Student: The target is a Lar family restriction alleviation protein from Pseudomonas, possibly one domain of it, and the binder is a 64-residue miniprotein. Here are the two starting sequences.

Target: MAEELKPCPFCGCSMRLVSNHDWHRIVGDHSAECVFLDSETMMVPDIEDQREIAIADWNARAVPAGHVVVSAADLESLRKDKARLDAIEDNCWDVRYGISSNADAGDSSISIEIVGRYQGVPHIRVLGENYTENLRAAIDQAMTAEACPPERPEYDDHGRPLRALLSEQEGGNDVSNHQ

Starting binder: SPDIEFFMRIFRRTFEILAMYIIRLAEDPGSSEEEIERAIERLIEKLERFVEDFERLLRRLRRQ

In silico complex, binder last:
Amino acid sequence: MAEELKPCPFCGCSMRLVSNHDWHRIVGDHSAECVFLDSETMMVPDIEDQREIAIADWNARAVPAGHVVVSAADLESLRKDKARLDAIEDNCWDVRYGISSNADAGDSSISIEIVGRYQGVPHIRVLGENYTENLRAAIDQAMTAEACPPERPEYDDHGRPLRALLSEQEGGNDVSNHQ
Amino acid sequence: SPDIEFFMRIFRRTFEILAMYIIRLAEDPGSSEEEIERAIERLIEKLERFVEDFERLLRRLRRQ
């Protein structure tokens, strides 16, 4: 049963545990430039606890200054949170909380809205919303809406497409209206 | 240096354990002379490898 061994700190090669009833050996195919010449880099006899101690001694490393160890899942979660904050900052969105009473239960509900402000009509648009106290979901909805905004035709007071009046010569074609 | 600390930890683990193993063999009246001789030979081989590896570590440190 192979234990997870860290790569060699000098050359980066993969390491593996090779055991028999006499010995436990930590082996790796070190590069020609490595400190370690032989593939059998560490060896202990098959005595209780020595297998586990050898693995621990090989894996013991100081984390470099200015760094920490995080799981891949935690790193991905942090990257998503950074993207969420960047989206709010880059788009100048407001995060708006509303509180409403639930008369039947005698408690309150919280709404979360991500709101954009614009020069055109409507001046205020709710881009994301959530009613289960999940801010991340509301922001994610807004980020999706920003990437694929709905088309809005521009019309004059008579219902004719404004862009078609200014740029096209034939039959008042509407600007495509879709989500 | 973290490289020296790691290298010396690997060396110390290997040598302390082999030395203790040889001592236990020597103290056990059931152990054969052949077992003890093989263990000593393995310790000597690891010492020879240590010298070569240590020289390579020193060259690496000089390049820094």

How does the starting design sit?

Tutor: Two binder helices lie against the target. On helix 1, Phe6, Phe7 and Ile10 meet a greasy patch that includes the target's Phe10, Phe36, Met42 and Trp58. Further along, Ile17, Leu18 and Tyr21 rest near the target's Trp23, Met43, Val44 and Pro45. Arg9 and Arg13 reach the target helix that carries Asp57. On helix 2, Asp53, Arg56, Leu57 and Arg60 line the target loop from Ala32 to Leu37, along with Phe10, while Arg42, Lys46 and Arg49 sit near Met43, Asp38 and Glu40. All of this, the effects of changes included, comes from computed structures judged at the interface where the two proteins meet; nothing here is measured.

Student: Take Phe6→Leu first. Phe6 is on helix 1 and touches the target's Pro9, Phe10, Phe36, Trp58 and Arg61. What happens when the ring goes?

Tutor: Predicted affinity decreases sharply, so the starting design remains the best design so far. Leu6 keeps only Pro9 and Arg61, losing all three aromatic neighbors, and the binder's Arg13 loses Ile53. Leucine is smaller and has no ring, so it probably fills this aromatic pocket poorly.

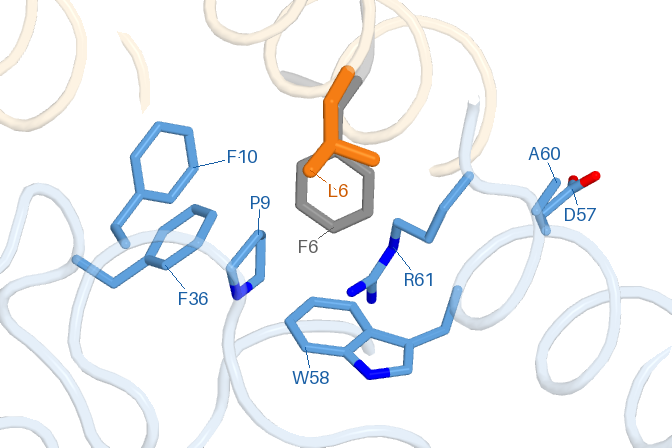
Phe6→Leu near the target's Pro9, Phe10, Phe36, Asp57, Trp58, Ala60 and Arg61, with the old side chain in gray, the new one in orange and the target's residues in blue. These views use one predicted model apiece and draw its polar contacts as dashes; the text counts only contacts that most of the models share.

Student: Next is Ile17→Phe, at the middle of helix 1. Ile17 touches the target's Val44, Pro45 and Gln50. Does a ring suit this spot?

Tutor: It is expected to help: this design ranks higher and becomes the best design so far. Phe17 keeps all three contacts and adds Ile53 and Ala54 on the target helix. The larger nonpolar side chain likely covers more of a nonpolar surface. Some neighbors give ground, as Arg13 no longer touches Val44, Arg42 leaves Trp23 and Lys46 loses its salt bridge with Glu40.

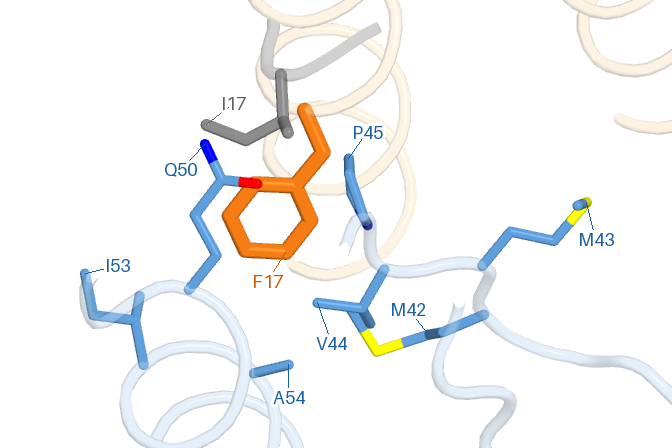
Ile17→Phe beside the target's Met42, Met43, Val44, Pro45, Gln50, Ile53 and Ala54.

Student: With Phe17 in place, consider Thr14→Ile. Thr14 sits one turn earlier on helix 1 and only grazes the target's Met42 and Met43.

Tutor: There is no clear shift in the ranking, and the best design so far is kept. Ile14 makes firmer contact with Met42, while the binder's Phe11 picks up Phe36 and Arg42 regains Trp23. A greasier side chain suits a methionine in principle, but the gain seems too small to count at the edge of the contact area.

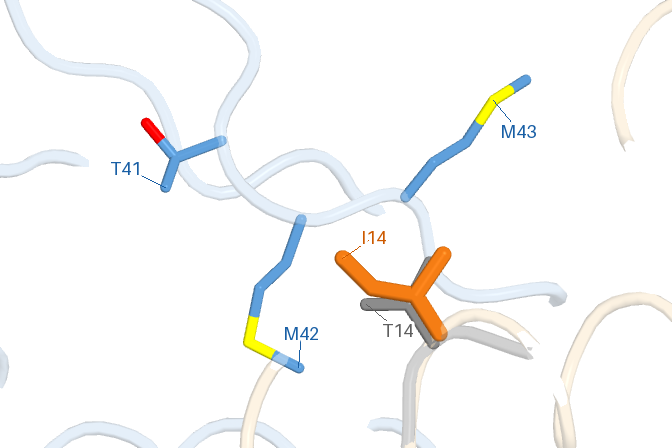
Thr14→Ile near the target's Thr41, Met42 and Met43.

Student: Now helix 2, with Leu57→Ile. Leu57 rests on the target's Phe10 and Val35. The two side chains are the same size, so does the swap matter?

Tutor: It is expected to hurt, and the design ranks lower than the best design so far, which stays in place. Ile57 still touches Phe10 and Val35, and Lys46 even gains a salt bridge with Asp38. The contact list therefore doesn't explain the loss. Isoleucine branches closer to the backbone, so a poorer fit is possible.

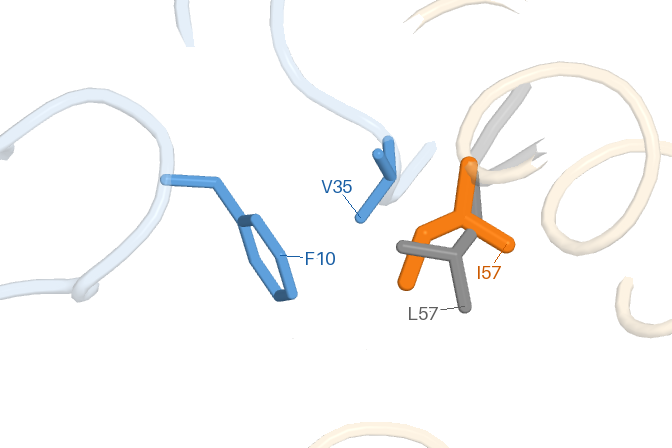
Leu57→Ile against the target's Phe10 and Val35.

Student: What about Asp53→Met, one turn before Leu57? Asp53 lies against the target's Val35 and Phe36 and hydrogen-bonds to the backbone of Leu37.

Tutor: Predicted affinity stays about level, so the change is not carried forward. Met53 gives up the hydrogen bond but packs against Leu37 as well as Val35 and Phe36. Greasy contact may roughly make up for the lost polar one. Elsewhere, Ile10 gains Phe36 and Thr14 gains Met43, while Arg13 loses Ile53 and Phe17 loses Gln50 and Ala54.

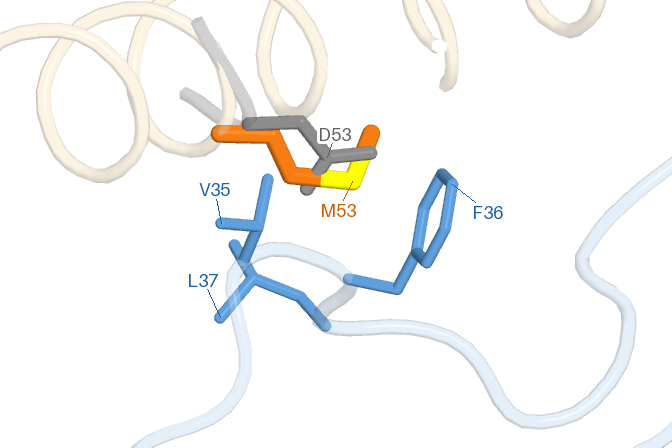
Asp53→Met near the target's Val35, Phe36 and Leu37.

Student: Back to position 17, with Phe17→Tyr. Phe17 touches the target's Val44, Pro45, Gln50, Ile53 and Ala54. Tyrosine keeps the ring and adds a hydroxyl. Is that a bonus?

Tutor: No, this design ranks lower, and Phe17 stays. Tyr17 forms a hydrogen bond with Gln50 but loses Ile53 and Ala54, and the binder's Tyr21 loses Pro45. Arg42 and Lys46 each gain a salt bridge with Glu40, yet that doesn't rescue the prediction. The polar hydroxyl is probably a poor match for the nonpolar part of this site.

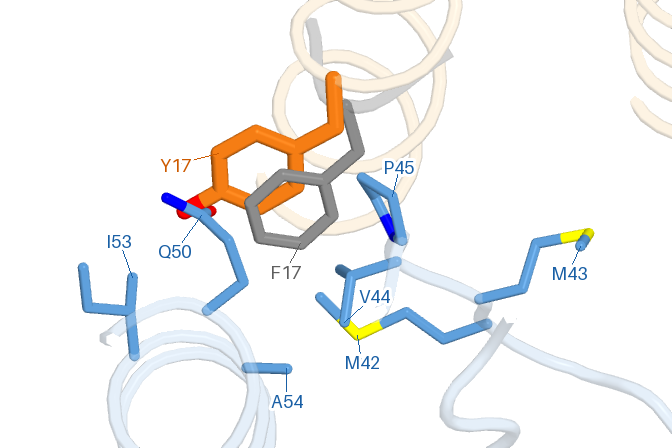
Phe17→Tyr beside the target's Met42, Met43, Val44, Pro45, Gln50, Ile53 and Ala54.

Student: Arg24→Lys keeps the positive charge. Arg24, near the end of helix 1, touches the target's Ile47 and forms a salt bridge with Glu48. Does the type of positive residue matter?

Tutor: The ranking hardly moves, and the best design so far is unchanged. Lys24 still reaches Ile47 but no longer pairs with Glu48, while Arg42 regains Trp23. This salt bridge seems to contribute little, perhaps because it lies at the rim.

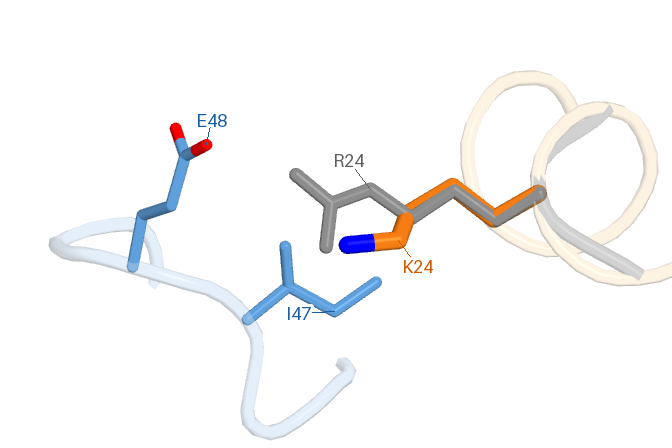
Arg24→Lys near the target's Ile47 and Glu48.

Student: Here is a reversal of charge, Arg13→Glu. Arg13 touches the target's Met42 and Ile53 and has a salt bridge with Asp57.

Tutor: Predicted affinity decreases by a large margin, and Arg13 is retained. Glu13 still touches Met42 but now sits close to Asp57, and two negative charges repel, which likely accounts for much of the drop. The binder's Arg9 also loses Ala60 and Phe17 loses Ala54; a new salt bridge from Asp3 to Arg61 doesn't make up for it.

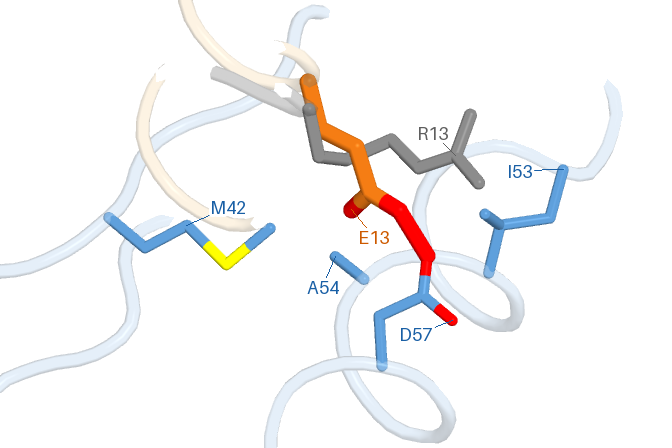
Arg13→Glu near the target's Met42, Ile53, Ala54 and Asp57.

Student: On helix 2, Arg56→Val. Arg56 hydrogen-bonds to the backbone of the target's Ala32 and Cys34 and lies against Val35 and Leu37. Can a short, greasy residue stand in?

Tutor: The predictions show about the same standing, with the best design so far kept. Val56 still touches Val35 and Leu37 but makes neither hydrogen bond, and the binder's Arg60 gains Val35. The retained nonpolar contact may be enough to hold the ranking steady.

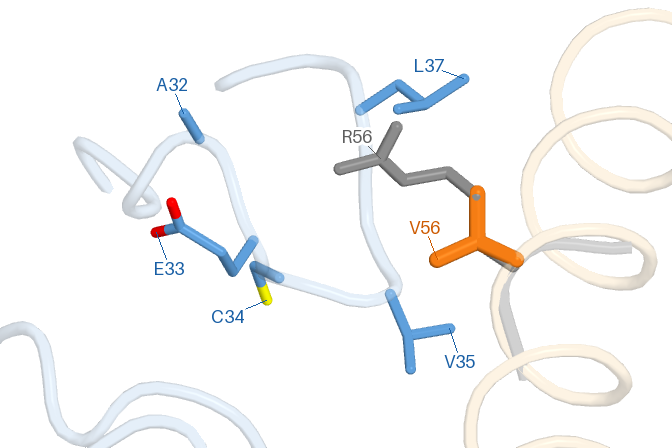
Arg56→Val along the target's Ala32, Glu33, Cys34, Val35 and Leu37.

Student: Position 57 again, this time Leu57→Trp. Leu57 touches Phe10 and Val35 on the target. Would a large aromatic grip them better?

Tutor: It is expected to hurt badly, so Leu57 remains. Trp57 touches the same two residues, but Arg9 loses Asp57 and Ala60, and the binder's Glu52 loses Leu37. New contacts appear too, from Ile10 to Phe36, from Lys46 to Asp38 and from Arg60 to the backbone of Glu33. The bulk of tryptophan may be too much for this spot.

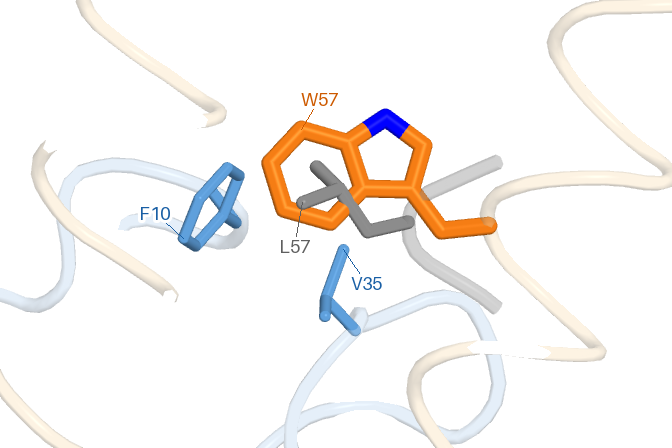
Leu57→Trp against the target's Phe10 and Val35.

Student: And Arg60→Trp, one turn further on? Arg60 lies against the target's Phe10 and hydrogen-bonds to its backbone.

Tutor: Little changes in the ranking, and the change isn't adopted. Trp60 loses the hydrogen bond, keeps Phe10 and adds Val35. The binder's Arg63 now hydrogen-bonds to the backbone of Glu33, while Asp53 leaves Val35. Aromatic contact may stand in for the polar one here.

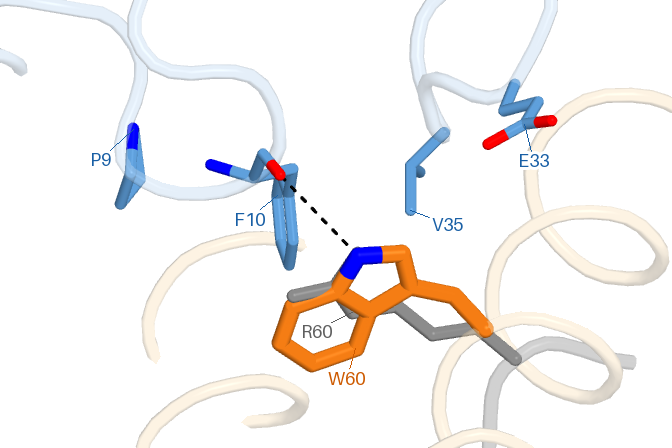
Arg60→Trp near the target's Pro9, Phe10, Glu33 and Val35.

Student: One more at position 57 is Leu57→Ser, which puts a small polar residue where leucine meets Phe10 and Val35.

Tutor: This design ranks far lower, and leucine holds its place. The prediction doesn't settle on how the variant sits, so there are no new contacts to read. Serine is small and polar, which probably leaves the greasy patch uncovered.

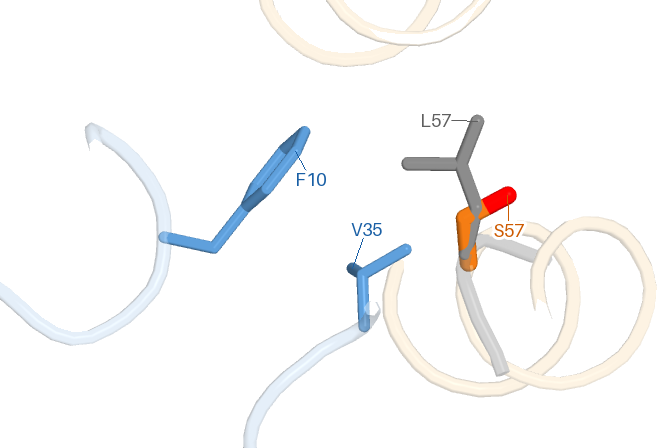
Leu57→Ser, laid onto the earlier design's pose, with the target's Phe10 and Val35.

Student: Asp53→Asn removes a charge but barely alters the size. Asp53 touches Val35 and Phe36 and hydrogen-bonds to the backbone of Leu37.

Tutor: It comes out roughly even, and Asp53 stays. Asn53 keeps all of those contacts and adds a hydrogen bond to Asp38. Meanwhile the binder's Arg49 loses its salt bridge with Asp38, Lys46 gains one, and Arg42 regains Trp23. The negative charge at position 53 doesn't seem essential.

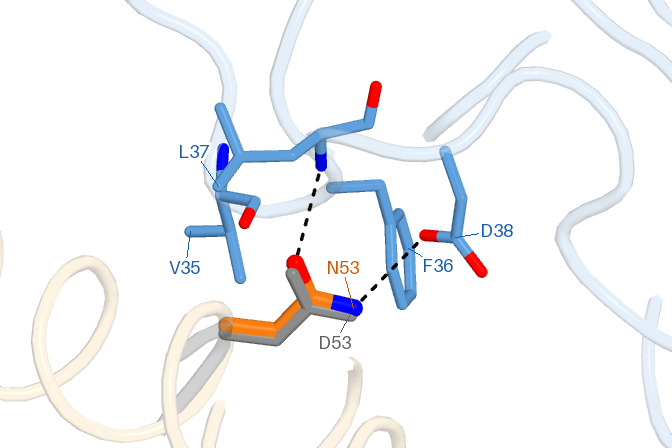
Asp53→Asn near the target's Val35, Phe36, Leu37 and Asp38.

Student: Arg42→Ala trims a long side chain at the start of the helix 2 contacts. In the best design so far, Arg42 rests on the target's Met43.

Tutor: The predicted effect is negligible, so Arg42 is left alone. Ala42 makes no steady contact with the target, and Lys46 hydrogen-bonds to the backbone of Thr41. The arginine's contact with Met43 therefore appears to be worth little.

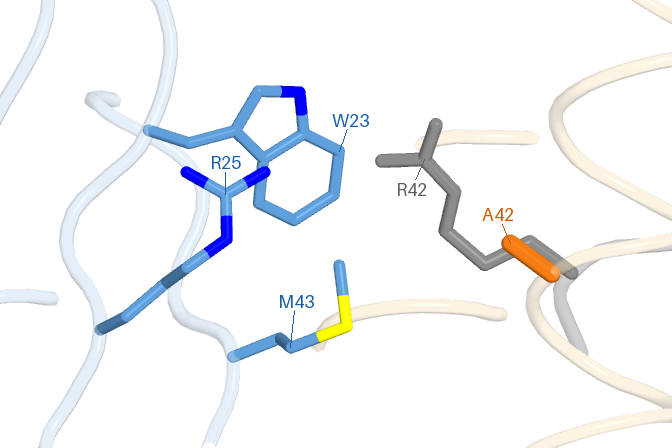
Arg42→Ala near the target's Trp23, Arg25 and Met43.

Student: Arg9→Phe replaces a charged residue with a ring. Arg9 packs against the target's Asp57 and Ala60 and hydrogen-bonds to the backbone of both.

Tutor: Predicted affinity decreases heavily, and Arg9 stays. Phe9 keeps only its contact with Asp57, and neighboring Arg13 loses Met42 and Ile53. A new salt bridge between Arg42 and Glu40 doesn't offset this. Phenylalanine's side chain can't form those hydrogen bonds, and it is a poor partner for a charged aspartate.

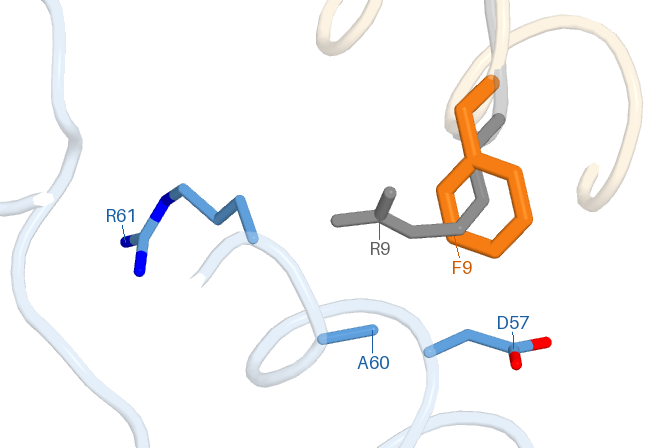
Arg9→Phe near the target's Asp57, Ala60 and Arg61.

Student: On helix 2, Lys46→Tyr. Lys46 hydrogen-bonds to the backbone of the target's Glu40. Is the charge worth keeping?

Tutor: Here tyrosine is expected to help. The design ranks higher and becomes the best design so far, carrying Phe17 and Tyr46 together. Tyr46 packs against Met43, Arg42 regains Trp23, and Arg49 now hydrogen-bonds to the backbone of Glu40. An aromatic ring suits a methionine, which likely contributes.

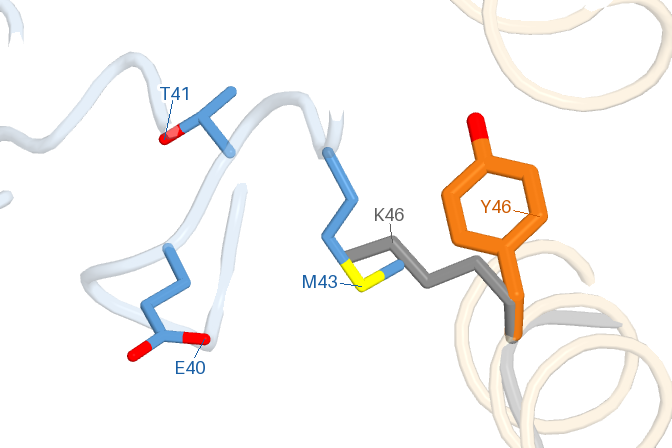
Lys46→Tyr near the target's Glu40, Thr41 and Met43.

Student: Position 13 returns with Arg13→Tyr. Arg13 touches Met42, Ile53 and Asp57, with a salt bridge to Asp57. Tyrosine brings no negative charge, so is it tolerated?

Tutor: It isn't, according to the predictions: the design ranks far lower, and Arg13 remains. Tyr13 touches Met42, Val44 and Ile53 and hydrogen-bonds to Gln50, but the salt bridge is gone. Phe17 also gains Trp23 while losing Gln50, Ile53 and Ala54. Losing the positive charge beside Asp57 is a likely part of the cost.

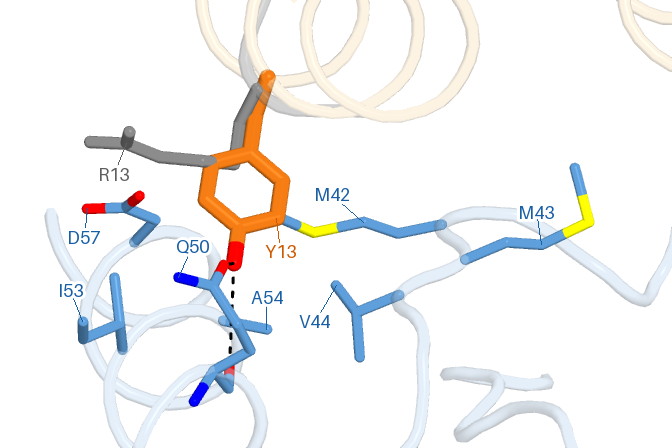
Arg13→Tyr near the target's Met42, Met43, Val44, Gln50, Ile53, Ala54 and Asp57.

Student: Then Ile10→Phe, on helix 1 between Phe6 and Arg13. Ile10 touches the target's Met42 and Trp58.

Tutor: It is expected to hurt severely, and Ile10 is kept. Phe10 on the binder holds both contacts and adds the target's Phe36 and Thr41. Thr14 and Phe17 also gain Met42, and Tyr21 gains Ile47, while Arg9 loses Asp57. More contacts with a much worse ranking means the list doesn't explain the result; a ring may simply be too large here.

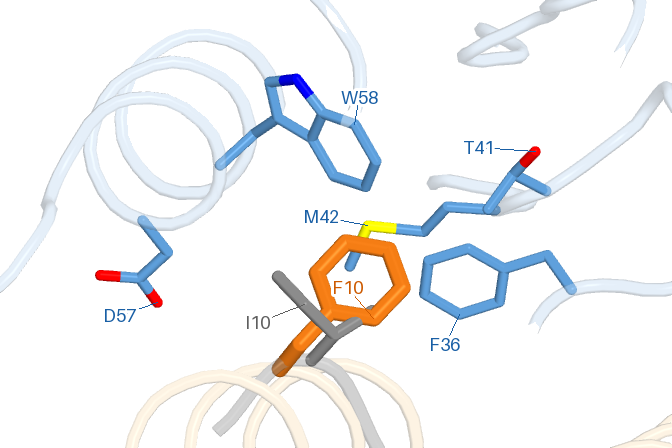
Ile10→Phe near the target's Phe36, Thr41, Met42, Asp57 and Trp58.

Student: So which design ends up on top?

Tutor: The one carrying Ile17→Phe and Lys46→Tyr, which ranks higher than the starting design.

Final binder: SPDIEFFMRIFRRTFEFLAMYIIRLAEDPGSSEEEIERAIERLIEYLERFVEDFERLLRRLRRQ

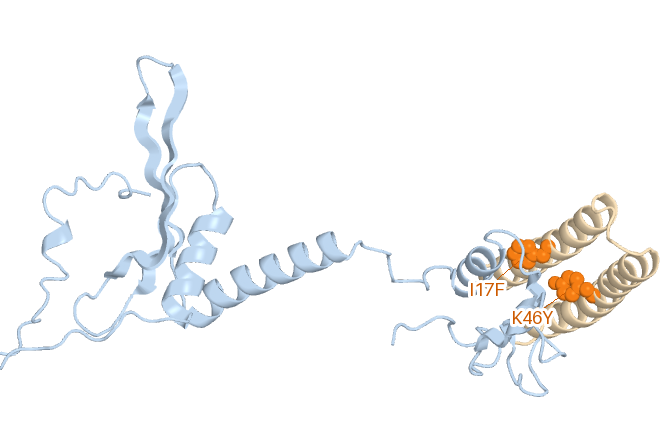
The whole final complex, with the target in pale blue, the binder in pale orange and the side chains that differ from the start as orange spheres.

Student: What does this target want from a binder, then?

Tutor: The predictions favor a greasy core with well-placed positive charges beside it. On helix 1, position 6 needs an aromatic ring rather than leucine, for the pocket around Phe10, Phe36 and Trp58. Position 10 favors isoleucine over phenylalanine. Position 17 favors phenylalanine over both isoleucine and tyrosine, so size helps there but an added hydroxyl doesn't.

Arginine is favored at positions 9 and 13, near Asp57. Avoid a negative charge at 13, and don't expect an aromatic to replace the arginine at either position.

On helix 2, position 57 is demanding: leucine beats isoleucine, tryptophan and serine, so both shape and greasiness seem to matter. Tyrosine is favored over lysine at 46, against Met43.

Positions 14, 24, 42, 53, 56 and 60 look tolerant of the changes tried, even where a hydrogen bond or salt bridge disappears. Counting contacts isn't enough, as Ile10→Phe shows. Whether any of these designs truly binds remains unknown.